Nanobody substitutions at the Doc toxin interface

The target is the bacterial Doc toxin (death on curing protein): MKIHWSVIAEDDLDAIYDYIAQDQPKNAERFTDKLVDSVEPLQDNPYMGRPVPEAEDRNDVRELIQQGYRILYLVQAEREQIQILTIFHGSLNLAGFPTKPWEV

The starting nanobody, numbered sequentially along its chain, is: EVQLVESGGGLVQPGGSLRLSCAASGFTDDDFLMSWVRQAPGKGLEWVATISRDGSSTDYVDSVKGRFTISRDNAKKSLYLQMNSLRAEDTAVYYCARSKHMFSPGAYRGQGTLVTVSS

A model of the two together, with the target as the first chain:
């Protein structure tokens, strides 16, 4: 399957880079490169990530955990595509948000 | 460099009010949402409120609706949270956050400001 990065996920990478660069500028690129590299195995193993607990019974909404961040993705089997939806820190509680990443 | 500095926290009695401020510096564009999130002792980060880039649209977690008001002053690069009718459950470290999208408020946050609601 092909991996497609949403505009939201690309902006999330930039924001994570900038956040880390405030305190550890030498590490920011290495950290974000690891996030990007972690999704490459999804091309051959679309369901290797776990189901997103907040997505209830959506088996097509999955996540990888990398470096304390949750990388949310959608398996679009009919399009032979994986869409990276968003990346956020695992401490963030999604339950209070009015709209979820997979609903946009 | 982008820096976010929260201030205005303190100790207040139930039913009291506080106004939090967040000063932002190093902005390279003004195309972002601003949010308040909080972390109670032993809990994860919980979203509190978000305001659109021009200030025209706001949204709040249900537990604070009618008591908290988010606002921004783009000329001063500042974000505010007016907190009224405070309750013990509002006790937390409050952080401001900047993001281009609703789902990623935690990518930019400062050191936080502690709000303690206690008699």

All structures and effects here are computed rather than measured, with each effect judged by comparing predicted interfaces.

1. Phe103Trp, in the binder's CDR3 loop, is predicted to weaken binding relative to the starting design, which remains the parent. Phe103 lies against target Thr99, Lys100, Pro101 and Val104, near the toxin's C terminus. The mutant cannot be placed reliably, so perhaps the larger ring does not fit with the loop as it stands.

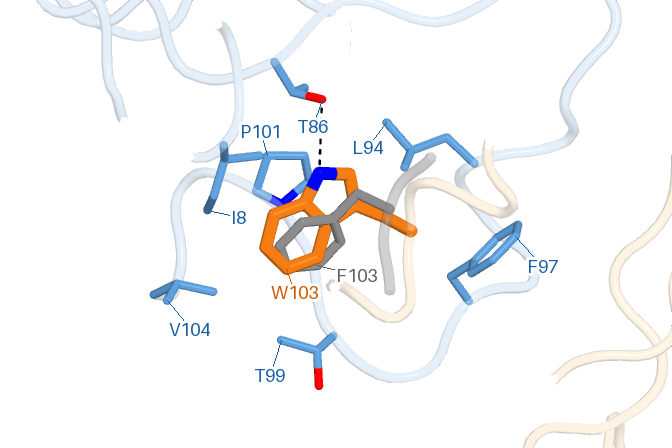
Phe103Trp, with the old side chain in gray, the new one in orange and target residues, including Thr99, Pro101 and Val104, in blue. The close-ups each come from a single predicted structure, whose polar contacts are dashed; a bond that most other predictions lack is treated as absent in the text.

2. His101Met/Tyr108Lys also weakens predicted binding. In the parent's CDR3, His101 touches Ile8 and hydrogen bonds to Asp11 on a target helix, while Tyr108 rests against target Asp18. Methionine cannot replace that hydrogen bond, but with two substitutions and no dependable model of the complex, neither can be singled out.

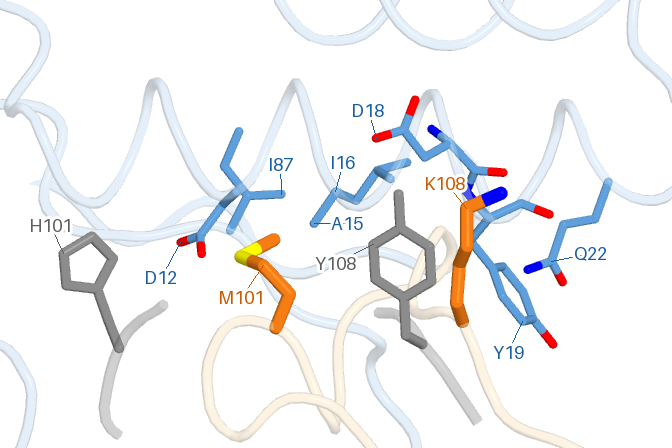
His101Met/Tyr108Lys overlaid on the parent's pose, near target Asp12, Ala15 and Asp18.

3. For Lys100Pro/Phe103Tyr, the prediction is weaker binding. The binder's Lys100 normally contacts target Asp11. Proline removes a positive charge beside that acid and restricts the backbone, while tyrosine brings a hydroxyl into the Phe103 site. Either could be costly, and the mutant's own contacts are uncertain.

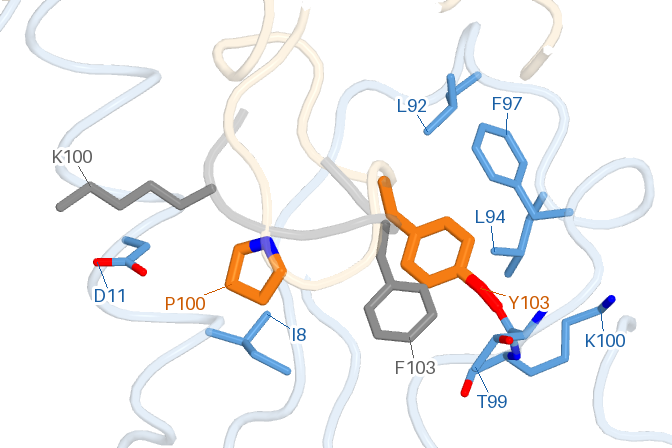
Lys100Pro/Phe103Tyr with target Asp11, Phe97, Thr99 and Lys100.

4. His101Trp is predicted to weaken binding. No trustworthy pose emerges. Tryptophan can still donate a hydrogen bond, but its larger ring may be unable to reach target Asp11 at a useful angle while fitting against Ile8.

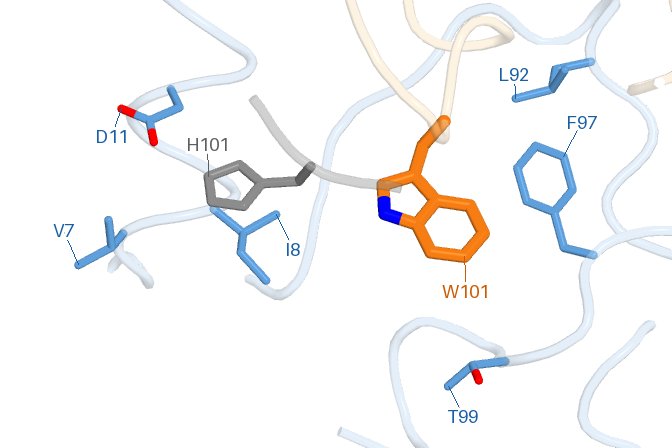
His101Trp on the parent's pose, beside target Val7, Ile8 and Asp11.

5. With His101Leu, predicted binding weakens. Leucine is closer to histidine in size and could suit target Ile8, but it offers Asp11 no polar partner. That explanation is an inference, since the mutant's placement is unresolved.

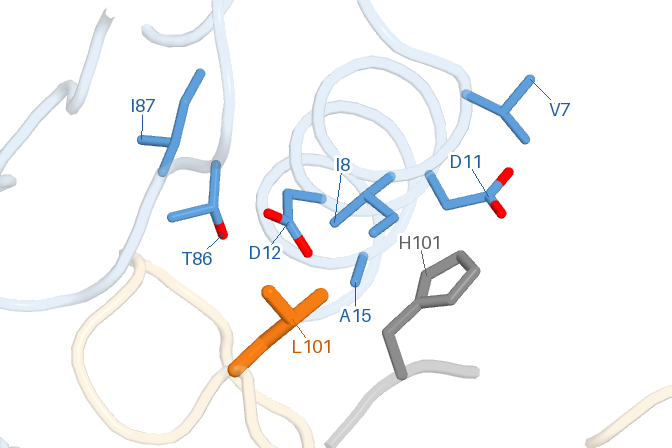
His101Leu superimposed on the parent, with target Ile8, Asp11 and Asp12.

6. Ser104Glu is expected to weaken binding. The parent's Ser104, in CDR3, hydrogen bonds to target Asp12. The mutant has no well-defined pose, but replacing a small hydroxyl with a longer, negatively charged side chain plausibly turns that attraction into repulsion.

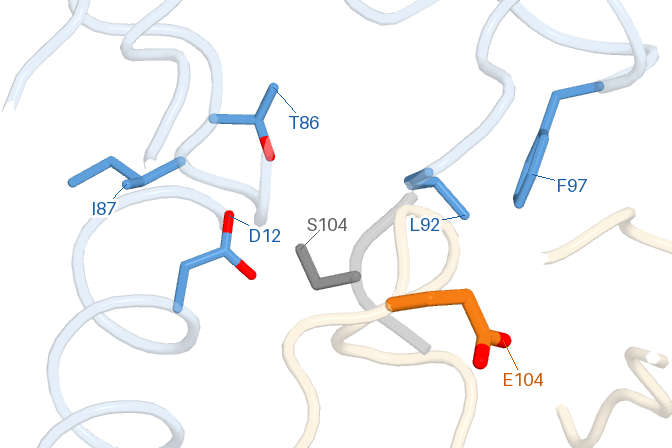
Ser104Glu with target Asp12, Thr86 and Ile87.

7. The pair His101Met/Tyr108Leu weakens binding in the prediction. It removes the rings that meet target Ile8, Asp11 and Asp18, and no new contacts can be assigned. Leucine at 108 fails to rescue Met101, as lysine did, though its own effect cannot be separated out.

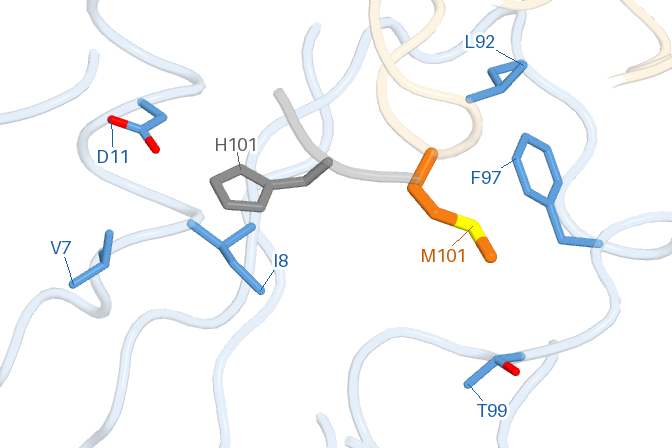
The His101Met substitution on the parent's pose, near target Val7, Ile8 and Asp11.

8. Weaker binding is predicted for His101Val/Phe103His. Valine cannot hydrogen bond to target Asp11 through its side chain, and histidine offers a smaller, more polar ring to the patch around target Pro101 and Val104. The modelled complex is too uncertain to show which matters more.

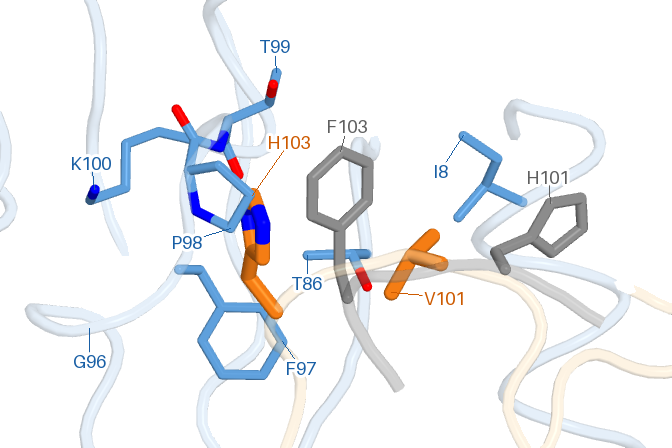
His101Val/Phe103His overlaid on the parent, with target Ile8, Phe97, Thr99 and Lys100.

9. Phe103Thr is predicted to weaken binding. The mutant finds no convincing position on the toxin. A short, branched side chain probably cannot cover the surface that the phenyl ring spans between target Thr99 and Val104.

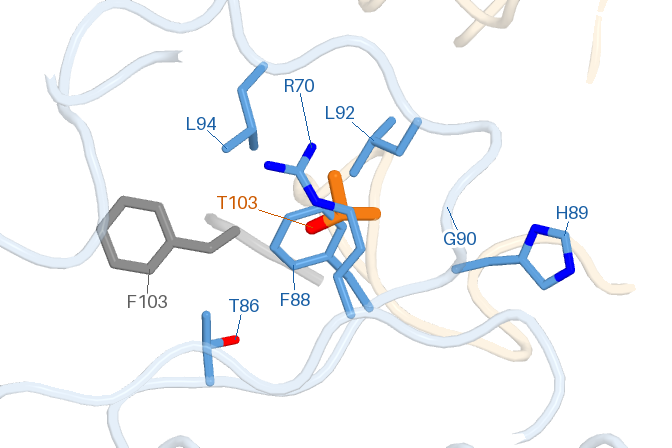
Phe103Thr on the parent's pose, with target Thr86, Phe88, Leu92 and Leu94.

10. Gly106Val is predicted to strengthen binding, and this mutant becomes the parent. Glycine at this CDR3 position makes no consistent contact, whereas valine sits against Ile16 and Tyr19 on the target helix. Its neighbours adjust too: binder Pro105 trades target Leu92 and Phe97 for Asp12 and Ile16, and binder Ala107 leaves target Ala15. The benefit probably comes from covering hydrophobic helix surface, perhaps helped by a less flexible backbone.

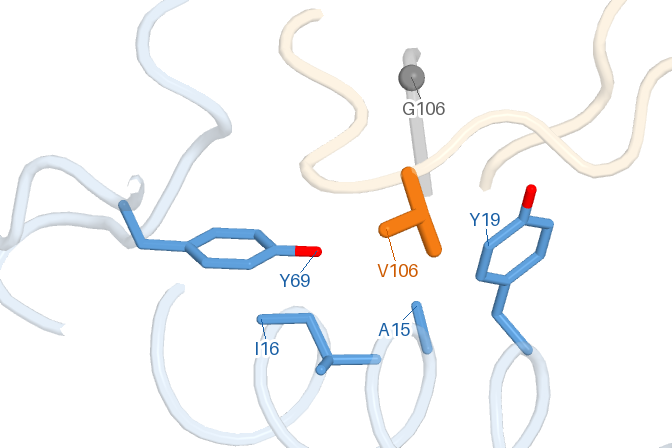
Gly106Val with target Ala15, Ile16, Tyr19 and Tyr69.

11. His101Tyr greatly weakens predicted binding against the new parent. His101 still contacts target Ile8 and hydrogen bonds to Asp11 there, while the mutant cannot be positioned with confidence. Tyrosine carries its donor much farther from the backbone and may overshoot the aspartate.

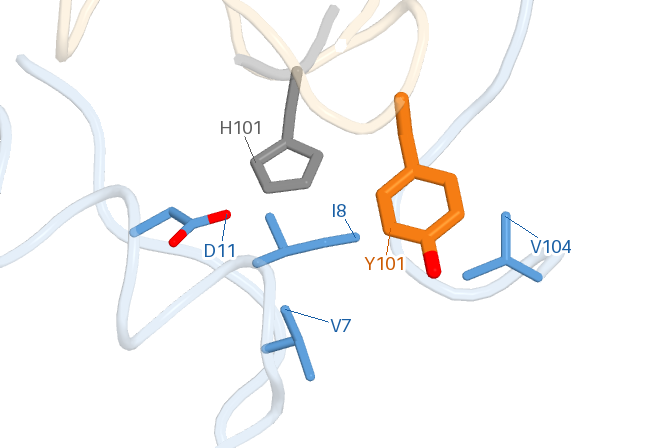
His101Tyr beside target Val7, Ile8 and Asp11.

12. His101Ile is likewise predicted to weaken binding sharply. Its contacts cannot be read reliably, but as with leucine, a purely hydrophobic neighbour for target Ile8 seems a poor exchange for the hydrogen bond to Asp11.

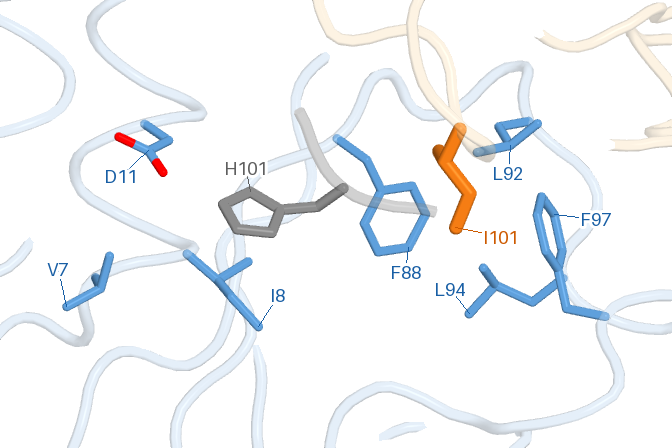
His101Ile superimposed on the parent, near target Val7, Ile8 and Asp11.

13. With Phe103Gly, computed binding is far weaker. In this parent the ring nestles among target Leu94, Phe97, Lys100 and Pro101. Glycine leaves no side chain to fill that space and may loosen the loop, which would fit the lack of a settled pose.

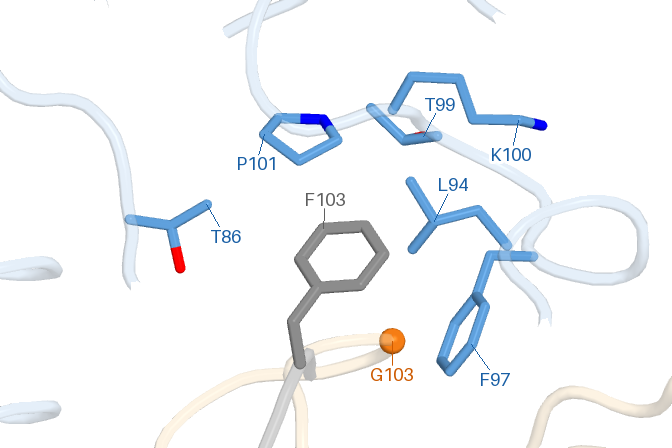
Phe103Gly on the parent's pose, among target Leu94, Phe97, Lys100 and Pro101.

14. Phe103His/Pro105Val is expected to weaken binding severely. The parent's Pro105 touches target Asp12, Ala15 and Ile16 and shares a backbone hydrogen bond with His89. The mutant gives up proline's constraint and also puts a more polar ring beside target Leu94 and Phe97. Without a credible pose, the loss cannot be divided between them.

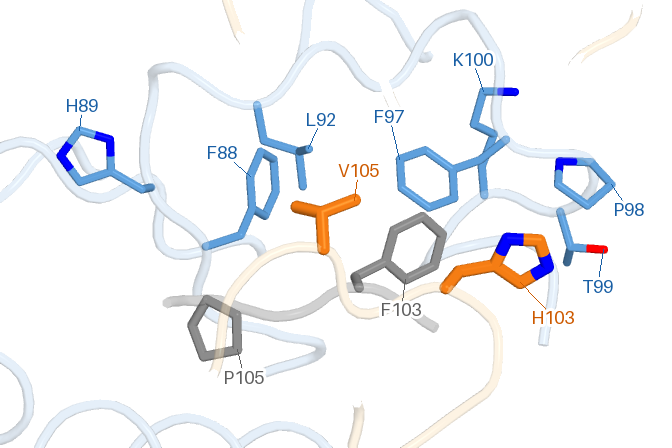
Phe103His/Pro105Val overlaid on the parent, with target His89, Leu92, Phe97 and Lys100.

15. Phe103Trp, made with Val106 present, is predicted to strengthen binding and is carried forward. The indole keeps the contacts with target Leu94, Phe97, Lys100 and Pro101, adds Thr99 and Val104, and hydrogen bonds to the Thr99 backbone, which a phenyl ring cannot do. Binder Met102 also picks up target Pro98. The same substitution is unfavorable in the starting design, so Val106 presumably seats the loop in a way that accommodates the larger ring.

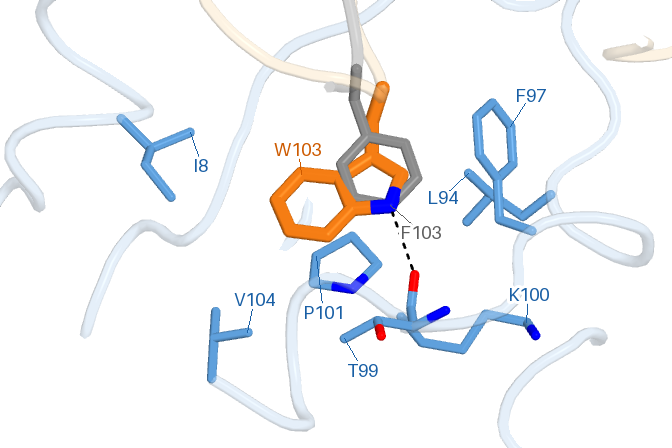
Phe103Trp among target Leu94, Phe97, Thr99, Pro101 and Val104.

16. Tyr108Lys is predicted to weaken binding markedly. Lysine keeps tyrosine's contact with target Asp18 and even adds a salt bridge to it, so the contacts do not explain the result. One possibility is that an exposed ion pair on a flexible side chain is worth less than a broad, rigid ring.

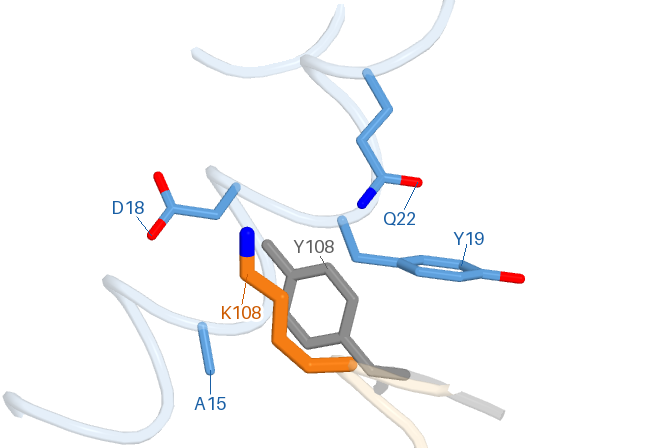
Tyr108Lys with target Ala15, Asp18, Tyr19 and Gln22.

17. Met102Pro/Pro105Ile greatly strengthens predicted binding and becomes the parent. Pro102 retains methionine's contact with target Phe97 but gives up Pro98. Position 105, where proline in the outgoing parent touches target Leu92, instead makes a backbone-to-backbone hydrogen bond with His89. Binder Trp103 switches its hydrogen bond from the backbone of target Thr99 to Thr86. In the framework, Leu45 gains target His89, and Glu1 comes close to the like charge of target Asp23. Moving the proline may favor a loop shape that fits the toxin better, but neither substitution is tested alone, so the credit belongs to the pair.

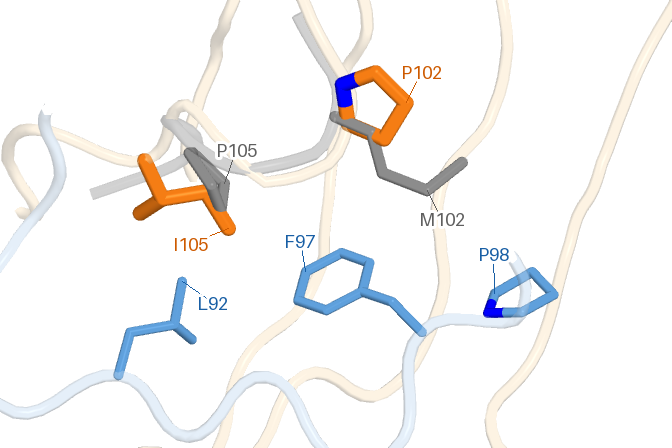
Met102Pro/Pro105Ile with target Leu92, Phe97 and Pro98.

18. Much weaker binding is predicted for Val106Tyr. The parent's valine lies against target Ala15 and Ile16, with its backbone hydrogen bonded to Tyr69. Tyrosine loses these interactions and meets target His89 instead. Binder Trp103 exchanges target Phe97 for Ile8, binder Leu45 loses His89, and binder Glu1 moves away from target Asp23. The ring appears too large for valine's place on the helix, disturbing the interface around it.

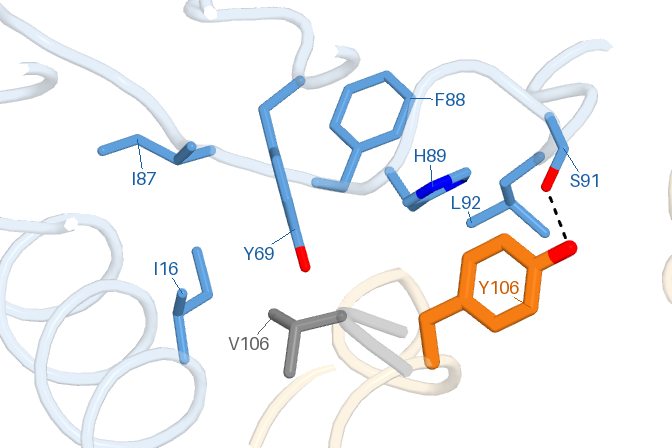
Val106Tyr with target Ile16, Tyr69 and His89.

19. His101Asn is predicted to weaken binding, so the parent stands. Asparagine still touches target Ile8 but loses both the packing and the hydrogen bond with Asp11. Binder Leu45 again loses target His89, and binder Glu1 draws back from target Asp23. Polarity alone seems insufficient at 101, where histidine's reach and ring geometry probably matter too.

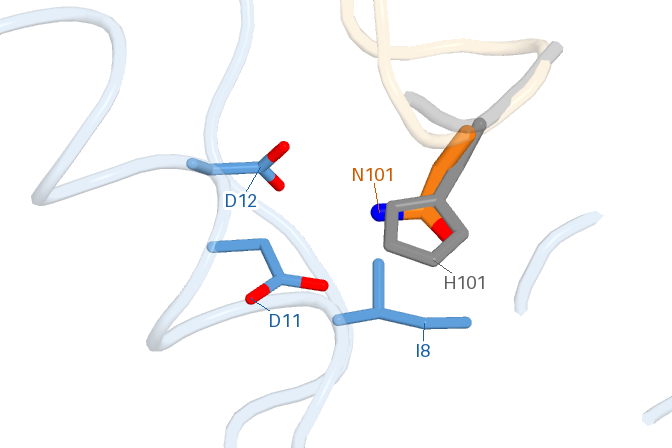
His101Asn beside target Ile8, Asp11 and Asp12.

The best design of the series is Met102Pro/Phe103Trp/Pro105Ile/Gly106Val, which has a confidently modelled interface and is predicted to bind far more strongly than the start: EVQLVESGGGLVQPGGSLRLSCAASGFTDDDFLMSWVRQAPGKGLEWVATISRDGSSTDYVDSVKGRFTISRDNAKKSLYLQMNSLRAEDTAVYYCARSKHPWSIVAYRGQGTLVTVSS

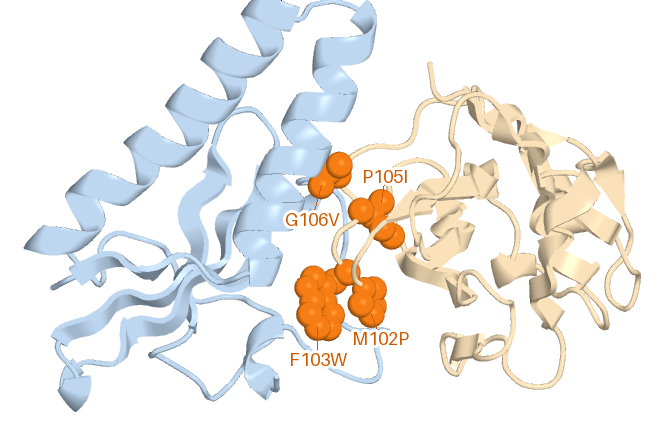
The whole final complex, with the target in pale blue, the binder in pale orange and the side chains of Met102Pro/Phe103Trp/Pro105Ile/Gly106Val as orange spheres.

Against Doc, the predictions favor a CDR3 that bridges the toxin's N-terminal helix and its C-terminal region. The acidic part of the helix suits compact, well-placed hydrogen bond donors: binder His101 for target Asp11, and binder Ser104 for target Asp12. Farther along, target Ala15 and Ile16 suit a small hydrophobic side chain at binder position 106, where valine outperforms both glycine and tyrosine. The patch formed by target Thr86, Phe97 and the residues beyond calls for a large aromatic at binder position 103, preferably tryptophan once Val106 is present. Pro102 and Ile105 are favored together, and tyrosine is preferred to lysine at 108, although in the best design it lies against target His89 rather than Asp18.

The framework adds contacts that these substitutions do not test directly. Binder Leu45 pairs its backbone with target Ser91 and Asn93, and binder Trp47 covers target Gly96 to Pro98. The predictions argue against replacing His101, shrinking residue 103, putting an acid at 104 or placing a bulky ring at 106. They also caution against trusting a new salt bridge on its own, or dismissing a substitution after seeing it in only one version of the loop.